The target is a RluA family pseudouridine synthase from Thiolapillus sp.

Target sequence: YQGCGSPGGGWRPIPRTGEKGHEERSSLAGTPGPCAAAAPAQLIADEGDYSVWFKPSGMYSQGSKWGDHCTVGRWAEQHLRPQRNAFVVHRLDRAASGLMLLAHSKKAAAALSALFRQRTVNKQYRVKVWGAFPGDNVRIEAPLDGKPAVSGVSLLNYDSGRNQSLLQVGIDTGRKHQIRRHLADKGFPVVGDRLYGRGDREQGLQLQAVYLAFDCPLSGERQEGSSPD

Starting minibinder: MINYDRASIKQDENGEFYLLMYAEGETEPRLIVPVSEKGLEQLLAKIATAPPEQREIFQEAFEDVVDWELSDDEDQ

Folding the sequences together gives this model.
């Protein structure tokens, strides 16, 4: 079984069906009750052994002992048809949004997790920061927690009226809150960042995973996709 | 009553992380909790006893610490 999507193509958004209510009114046997979330995760692509989701801000990527969290994985288990278990193979910050992969078998989970450990996934983020970010193609290589960390930053646009820069950021490493910490330490905190930023509460964290690309270890085919705008 | 309106995370000289919470208009933190299970227990106690208008900022701090605890350097 090959779980990856079509060769050479980007993922296509799955149209919302007009048939709602049936599946959402019934609980799956042996599963918890409905996942309660302020905003839904949206299915971007279903490749069988894995799926691609848009995680909303505020949803956890994985569970904890501290609560009955409606994680992206739990959401997927309750909304995928046919129903499948979901395994987390990478994460986004709770406050961040954007593209996430979920594996649907232990084999797929092991294979996809290895991609992230080996740093063979091209990950790009769209980030809004306070200030006029200087220059283009800036590399931030400051270590985090005593470990190497690299963020590559491109300036997309500067809004002088709001004094905000829109950035595209690629990362080679996935340190805790890496983009947020790297940018704040440079003097350009992310807009909406409660921990490293200005404490502004008018917007959610302006950090979104917008691009993923990798060679699928199950099919051998190149996979890539961008979040819908 | 203390009106908290901001939080931040700081690392000390030993590499340990702390959540700092600030009252409105103040530059020194009024509450410092470790980014750990012990700190999460303290934040739960604050949520349980806080006035309704202050519960949200403690809940947000709780969620931020949980998110940090769940992070793995290779998961992003």
């Amino acid at each position: 079984y090959q779980g990856c999507g079509s060769p050479g193509g980007g993922w296509r958004p799955i149209p919302r069906t007009g048939e709602k209510g049936h599946e959402e009114r019934s609980s799956l046997a042996g599963t918890p009750g409905p996942c309660a979330a302020a905003a839904p995760a949206q299915l971007i692509a279903d490749e069988g052994d894995y799926s691609v989701w848009f995680k909303p801000s505020g949803m956890y990527s994985q569970g904890s002992k501290w609560g009955d969290h409606c994680t992206v994985g739990r959401w997927a288990e309750q909304h995928l048809r046919p129903q499948r278990n979901a395994f987390v193979v990478h994460r986004l910050d709770r406050a961040a949004s954007g593209l996430m992969l979920l594996a649907h078998s232990k084999k797929a989970a092991a294979a996809l997790s290895a991609l992230f450990r080996q740093r063979t996934v091209n990950k790009q983020y769209r980030v809004k920061v306070w200030g006029a970010f200087p220059g283009d193609n800036v590399r931030i290589e400051a270590p985090l927690d005593g470990k190497p960390a690299v963020s590559g930053v491109s300036l997309l646009n500067y809004d002088s009226g709001r004094n905000q820069s829109l950035l595209q950021v690629g990362i080679d490493t996935g340190r805790k809150h890496q983009i947020r910490r790297h940018l704040a330490d440079k003097g350009f905190p992310v807009v909406g960042d409660r921990l490293y930023g200005r404490g502004d509460r008018e917007q959610g964290l302006q950090l979104q995973a917008v691009y993923l690309a990798f060679d699928c270890p199950l099919s051998g085919e190149r996979q890539e996709g961008s979040s819908p705008d | 009553m203390i009106n908290y309106d901001r939080a931040s995370i700081k690392q000390d000289e030993n590499g340990e992380f702390y959540l700092l919470m600030y009252a409105e208009g103040e530059t020194e933190p009024r509450l410092i909790v470790p980014v750990s299970e012990k700190g999460l227990e303290q934040l739960l106690a604050k949520i349980a006893t806080a006035p309704p208008e202050q519960r949200e900022i403690f809940q947000e701090a709780f969620e931020d610490v949980v998110d940090w605890e769940l992070s793995d350097d290779e998961d992003q």

All structures and binding outcomes here are computed predictions, not measurements.

## Candidate 1

Introduce D5E+E56D and predicted binding falls far below that of the starting design, which serves as the reference. In the reference, binder Glu56 forms a salt bridge with target Arg201, which binder Asp5 grazes. A shorter Asp56 may not reach the arginine, but the candidate has no reliable bound structure to confirm this.

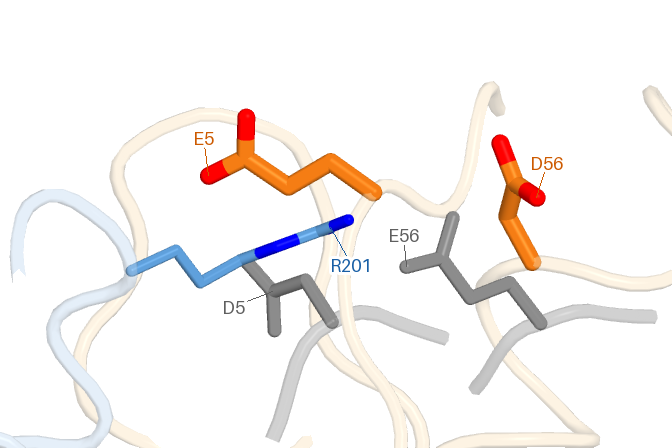
D5E+E56D near target Arg201, with old side chains in gray, new ones in orange and target residues in blue. Each close-up shows one of several predicted models, with close polar atoms joined by dashes; the discussion ignores those that don't recur across predictions.

## Candidate 2

On this prediction, E37R+L70H would make binding much weaker. Binder Glu37 pairs with target Lys65, while binder Leu70 rests against target Tyr60, Gly63 and Ser64. The new contacts are uncertain, but arginine could repel the lysine, and polar histidine may fit leucine's site poorly.

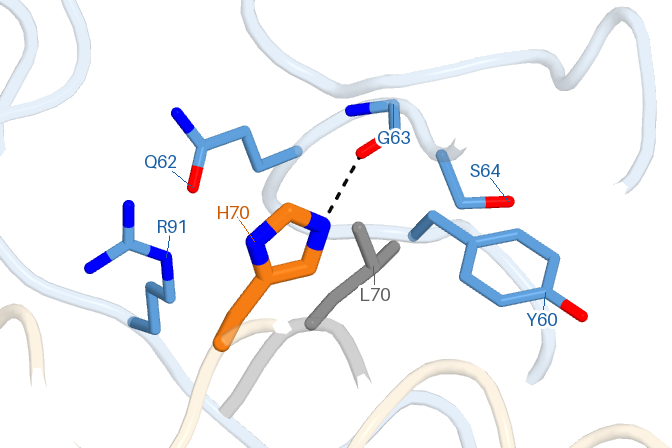
L70H beside target Tyr60, Gly63 and Ser64.

## Candidate 3

N3K+A7V versus the reference: far weaker predicted binding. Binder Asn3 has no lasting target contact, and binder Ala7 only brushes target Arg194 and Leu195. These marginal contacts do not explain why the candidate loses a dependable binding mode.

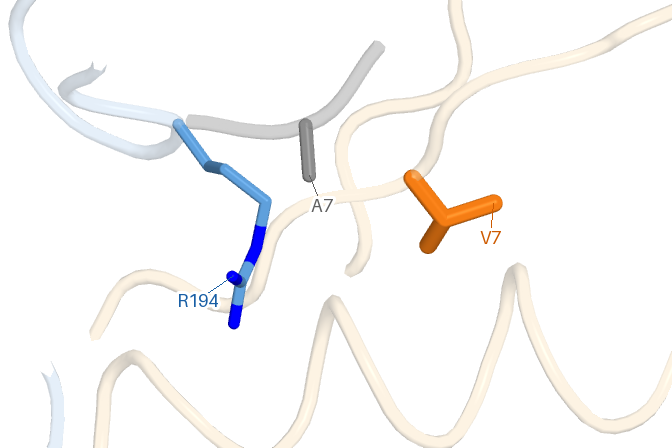
A7V overlaid on the reference pose near target Arg194.

## Candidate 4

The D5Y+W68P candidate's modelled engagement with the target fades sharply, leaving its placement unresolved. Binder Trp68 lies against target Lys176 and His177, with a backbone hydrogen bond to that lysine. Proline removes the aromatic surface and may distort the binder's second helix, although replacing peripheral Asp5 could also contribute.

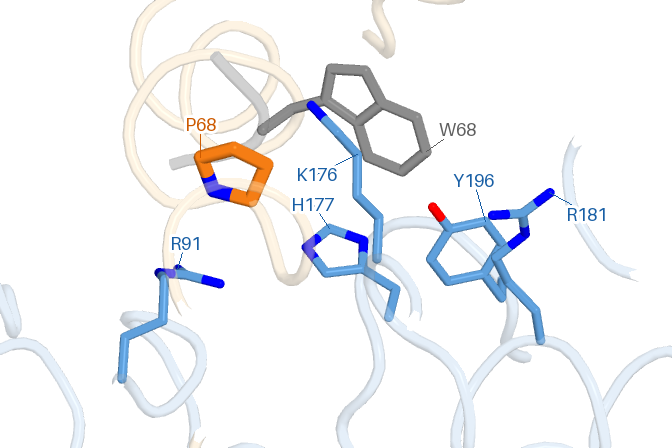
W68P overlaid on the reference pose near target Lys176 and His177.

## Candidate 5

Given E37Q+L70F, the candidate is expected to fall far short of the reference in binding. Neutral glutamine cannot keep the salt bridge to target Lys65, and phenylalanine may crowd target Tyr60 and Ser64. No trustworthy complex emerges, so hydrophobicity at binder position 70 appears insufficient in this combination.

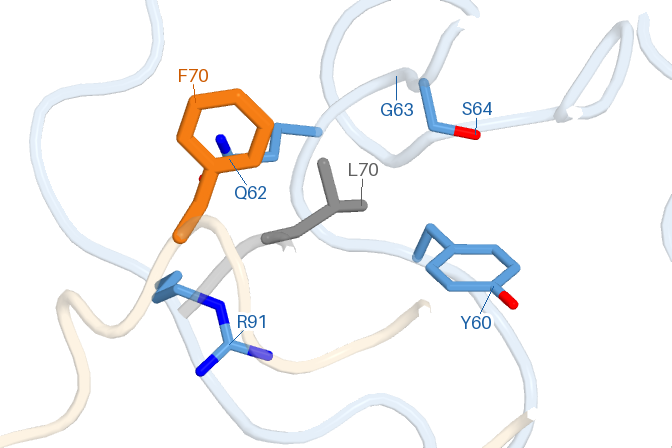
L70F superimposed on the reference pose beside target Tyr60 and Ser64.

## Candidate 6

With I9Y+Q11R, the binder is predicted to bind far less avidly. On its first strand, Ile9 contacts target Leu195 and Gln11 skims target Asp145. A bulkier tyrosine might spoil the aliphatic contact, but neither new side chain can be placed reliably.

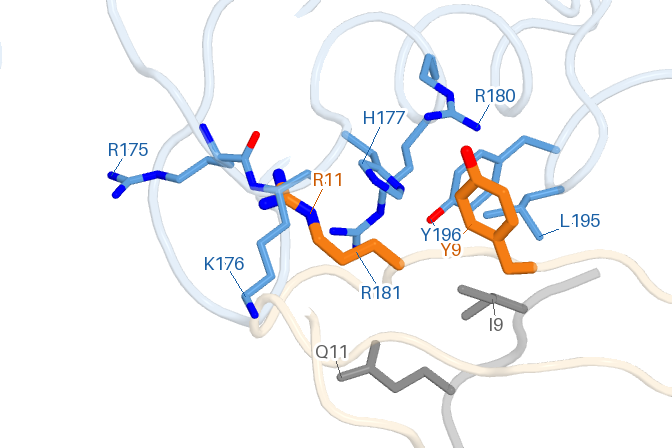
I9Y+Q11R overlaid on the reference pose near target Arg175, Leu195 and Tyr196.

## Candidate 7

Introduce L40F+F62D and the result is a steep decline in computed binding. Binder Leu40 and Phe62 meet target Trp66 from separate helices. The new arrangement is uncertain, but enlarging one side chain and charging the other plausibly disrupts this hydrophobic cluster.

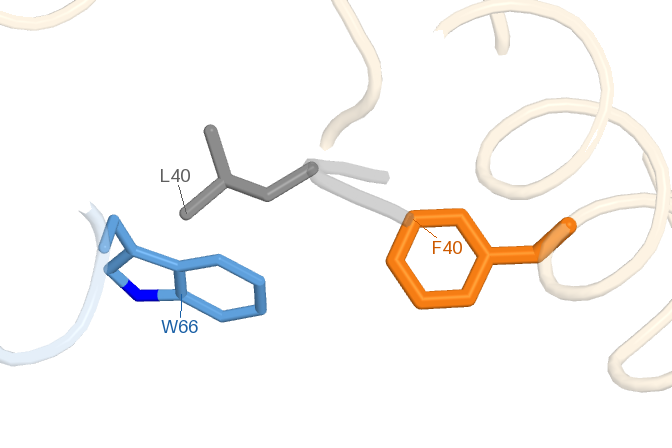
L40F superimposed on the reference pose beside target Trp66.

## Candidate 8

On this prediction, E63T+D75H would weaken binding greatly, with no settled orientation. Binder Glu63 forms a salt bridge with target Arg94, which short, neutral threonine cannot supply. Binder Asp75 shares a backbone hydrogen bond with target Arg91, a bond histidine could keep in principle, though its ring might displace the tail.

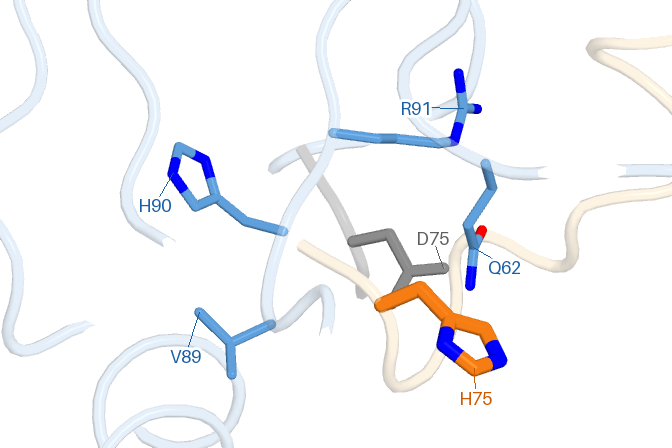
D75H near target His90 and Arg91.

## Candidate 9

D5S+E63R versus the reference: much weaker modelled binding. The binder loses two acids and gains a positive charge where Glu63 pairs with target Arg94. Repulsion is plausible, though the geometry is unresolved, and loss of the salt bridge would fit both this candidate and the previous one.

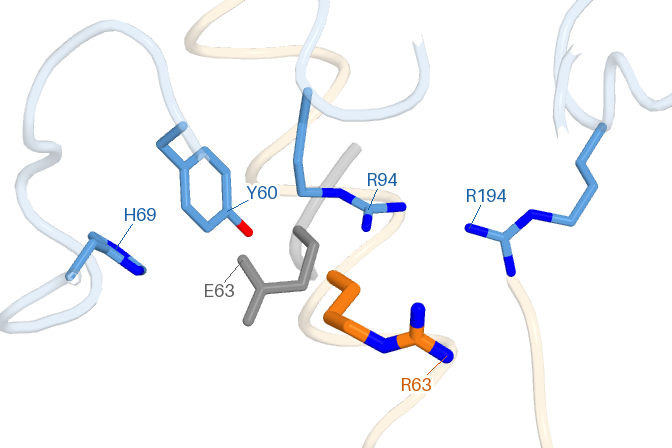
E63R near target Tyr60, Arg94 and Arg194.

## Candidate 10

The E37M+Q76R candidate's predicted engagement drops steeply, and its docking is uncertain. Methionine forfeits the salt bridge to target Lys65, as does every replacement tried at binder position 37. Arginine may also disturb the binder's terminus, where Gln76 hydrogen bonds to target Asp93 and Lys123.

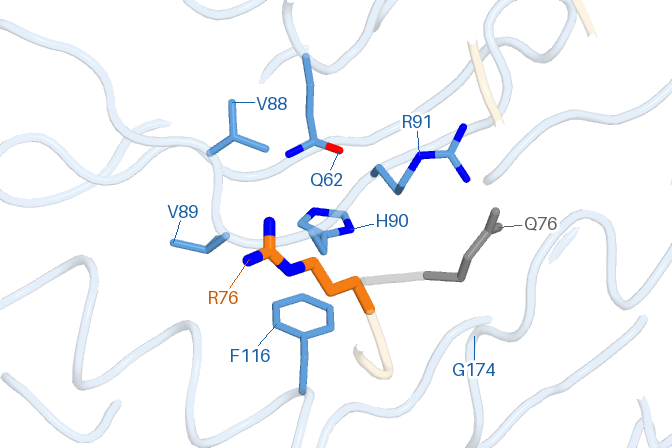
Q76R near target His90, Phe116 and Gly174.

## Candidate 11

Given E56A+V66E, binding is expected to fall far below that of the reference. Alanine removes the salt bridge to target Arg201, while glutamate puts a charge where binder Val66 nestles against target Tyr60 and Trp66. Burying that charge is probably costly, but no dependable structure shows it.

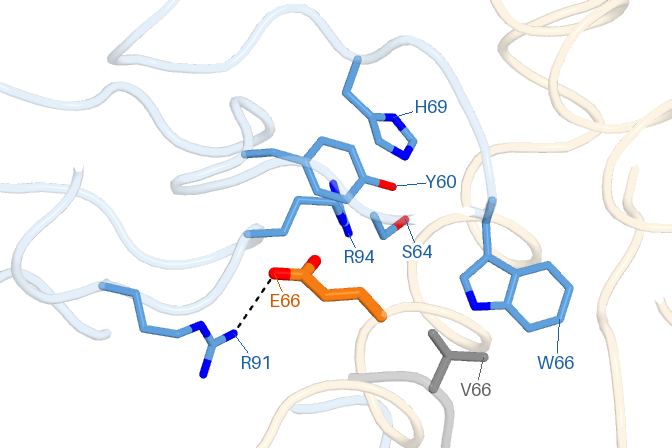
V66E beside target Tyr60 and Trp66.

## Candidate 12

With L44F+D75H, the modelled binder holds the target far less avidly, in no well-defined position. Phenylalanine may be too bulky where binder Leu44 meets target Trp66. Histidine again replaces binder Asp75 beside target Arg91, but it has not been tested alone, so its share is unknown.

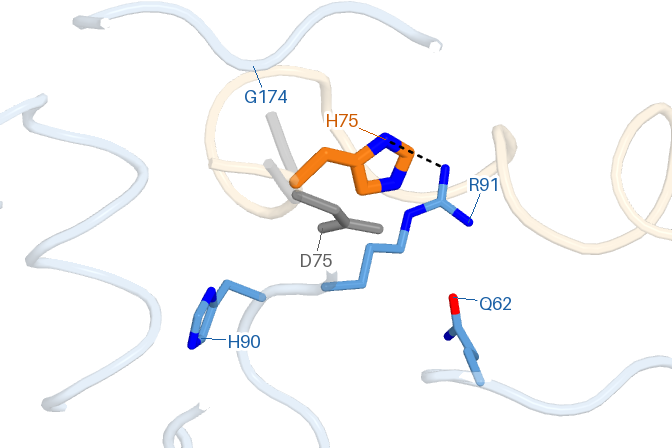
D75H near target Gln62, His90 and Arg91.

## Candidate 13

Introduce W68Y+L70Q and predicted binding declines severely. Tyrosine offers target Lys176 and His177 a smaller ring than binder Trp68 does, and glutamine brings a polar amide to binder Leu70's site at target Tyr60. Lost nonpolar surface is a reasonable inference, although the new contacts cannot be assigned.

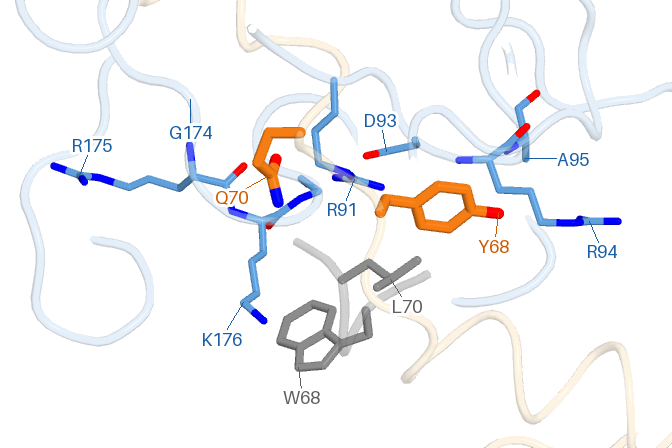
W68Y+L70Q overlaid on the reference pose near target Arg91, Lys176 and His177.

## Candidate 14

On this prediction, E56Q+D67W would make binding far weaker, with no credible complex. Binder Asp67 forms a salt bridge with target Arg91 and hydrogen bonds with target His177 and the Arg94 backbone. Tryptophan probably neither fits nor satisfies this polar site, and glutamine also gives up the charge pairing with target Arg201.

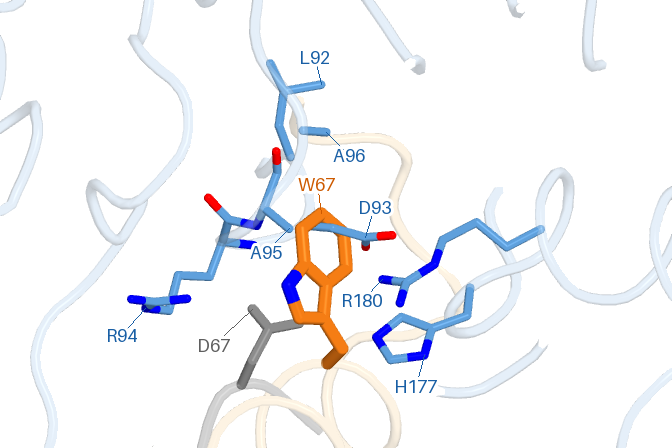
D67W superimposed on the reference pose among target Asp93, Arg94, His177 and Arg180.

## Candidate 15

L20E+E69M versus the reference, still the starting design: stronger predicted binding. Binder Glu69 has no stable target contact, whereas Met69 lies against target Trp66, whose indole ring suits a flexible, nonpolar side chain. Binder position 20 makes no lasting contact before or after, so methionine is the more evident explanation, though neither mutation is isolated.

Elsewhere, binder Asp73 gains a salt bridge to target Arg175, and binder Glu74 a backbone hydrogen bond to target Gly174. Binder Glu41 and Leu44 leave target Trp66, and binder Asp75 loses its backbone bond to target Arg91. Both mutations are carried forward in the new reference.

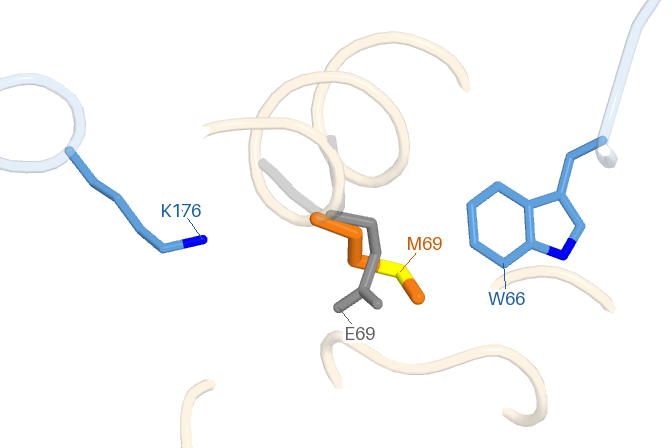
E69M with target Trp66 and Lys176.

## Candidate 16

The L70P+D75V candidate's computed engagement fades drastically, and its placement is doubtful. In the reference, binder Leu70 contacts target Tyr60, Gln62 and Ser64, while binder Asp75 has no steady partner. Proline may cost both packing and helical structure. Every replacement of Leu70 has fared badly, suggesting that its shape matters, though each came with a second mutation.

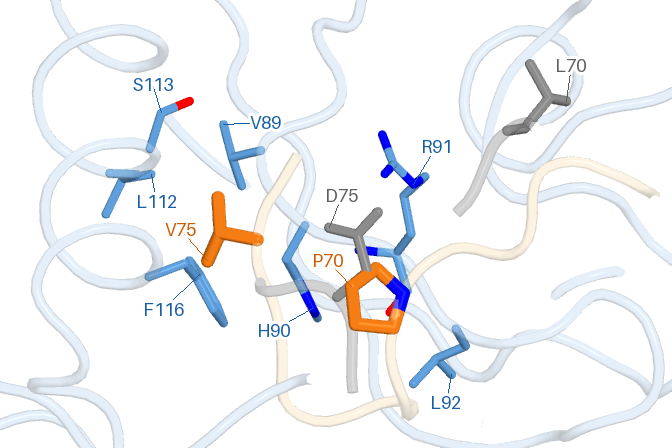
L70P+D75V overlaid on the reference pose near target His90, Arg91 and Phe116.

## Candidate 17

Given E60D+D64E, the candidate is expected to roughly equal the reference in binding. Binder Asp60 keeps the salt bridges to target Arg194 and Arg201. Binder Glu64 stays against target Leu195 but pairs with target Arg180 instead of Arg94 and Arg194.

Binder Glu63 trades its bridge to target Arg94 for a hydrogen bond to target Tyr60, and binder Asp75 gains a bridge to target Arg119. This arginine-rich surface seems to accommodate acids of either length here. The mutations are not retained.

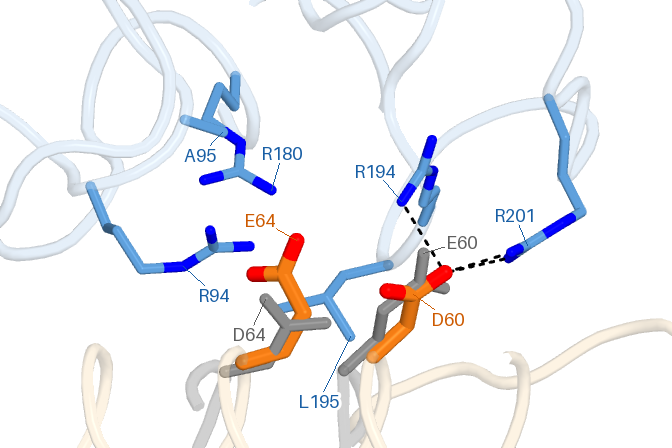
E60D+D64E among target Arg94, Arg180, Arg194 and Arg201.

## Candidate 18

With F62M+E74Q, the binder is predicted to bind more avidly than the reference. Binder Gln74 keeps the backbone bond to target Gly174, and adds contact with target His90 and a hydrogen bond to the backbone of target Arg91. Unlike a carboxylate, its amide can donate hydrogen bonds, which may suit this site. Binder Phe62 only grazes target Trp66, and Met62 has no persistent contact, though it could act indirectly.

Binder Lys10 now meets target Arg194, and binder Arg6 meets target Arg201 despite their like charges. Binder Ile9, Glu37 and Leu40 lose their respective contacts with target Leu195, Lys65 and Trp66. Both mutations are kept, and neither can take sole credit.

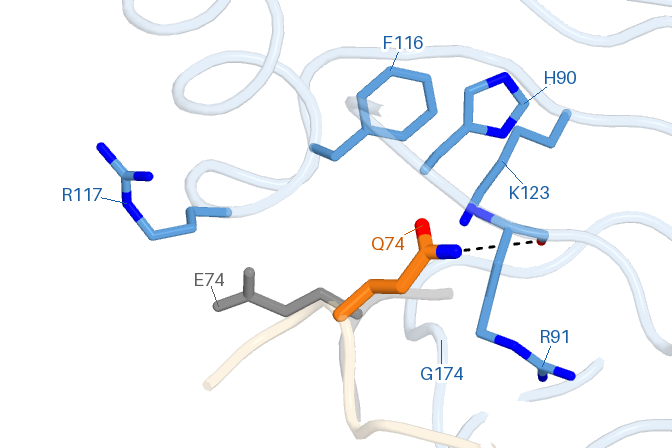
E74Q beside target His90, Arg91 and Gly174.

## What the target favors

The best design carries L20E+F62M+E69M+E74Q and is predicted to bind far better than the start.

Final sequence: MINYDRASIKQDENGEFYLEMYAEGETEPRLIVPVSEKGLEQLLAKIATAPPEQREIFQEAMEDVVDWMLSDDQDQ

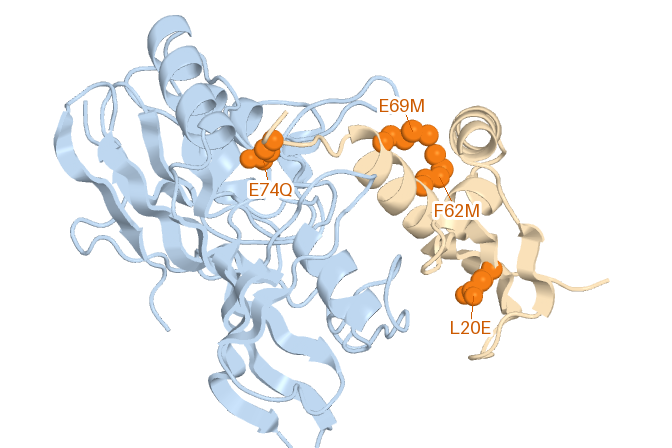
The final complex, with the target in pale blue, the binder in pale orange and side chains that differ from the start as orange spheres.

The predictions favor an interface carried by the binder's second helix, although paired mutations leave each position's role an inference. Acids at binder positions 60, 63, 64 and 67 meet target Arg91, Arg94, Arg180, Arg194 and Arg201, with some freedom of length at 60 and 64. Nonpolar binder Val66, Met69 and Leu70 cover the target's Tyr60 and Trp66 patch, while the large ring of binder Trp68 lies against target Lys176, His177 and Leu195. In the binder's tail, the favored pattern is an amide at 74 between acids at 73 and 75, which pair with target Lys147, Arg175 and Arg119.

The predictions disfavor proline in the second helix, loss of the acids at 63 or 67, charge at 62 or 66, and aromatic replacements for the leucines at 40, 44 and 70.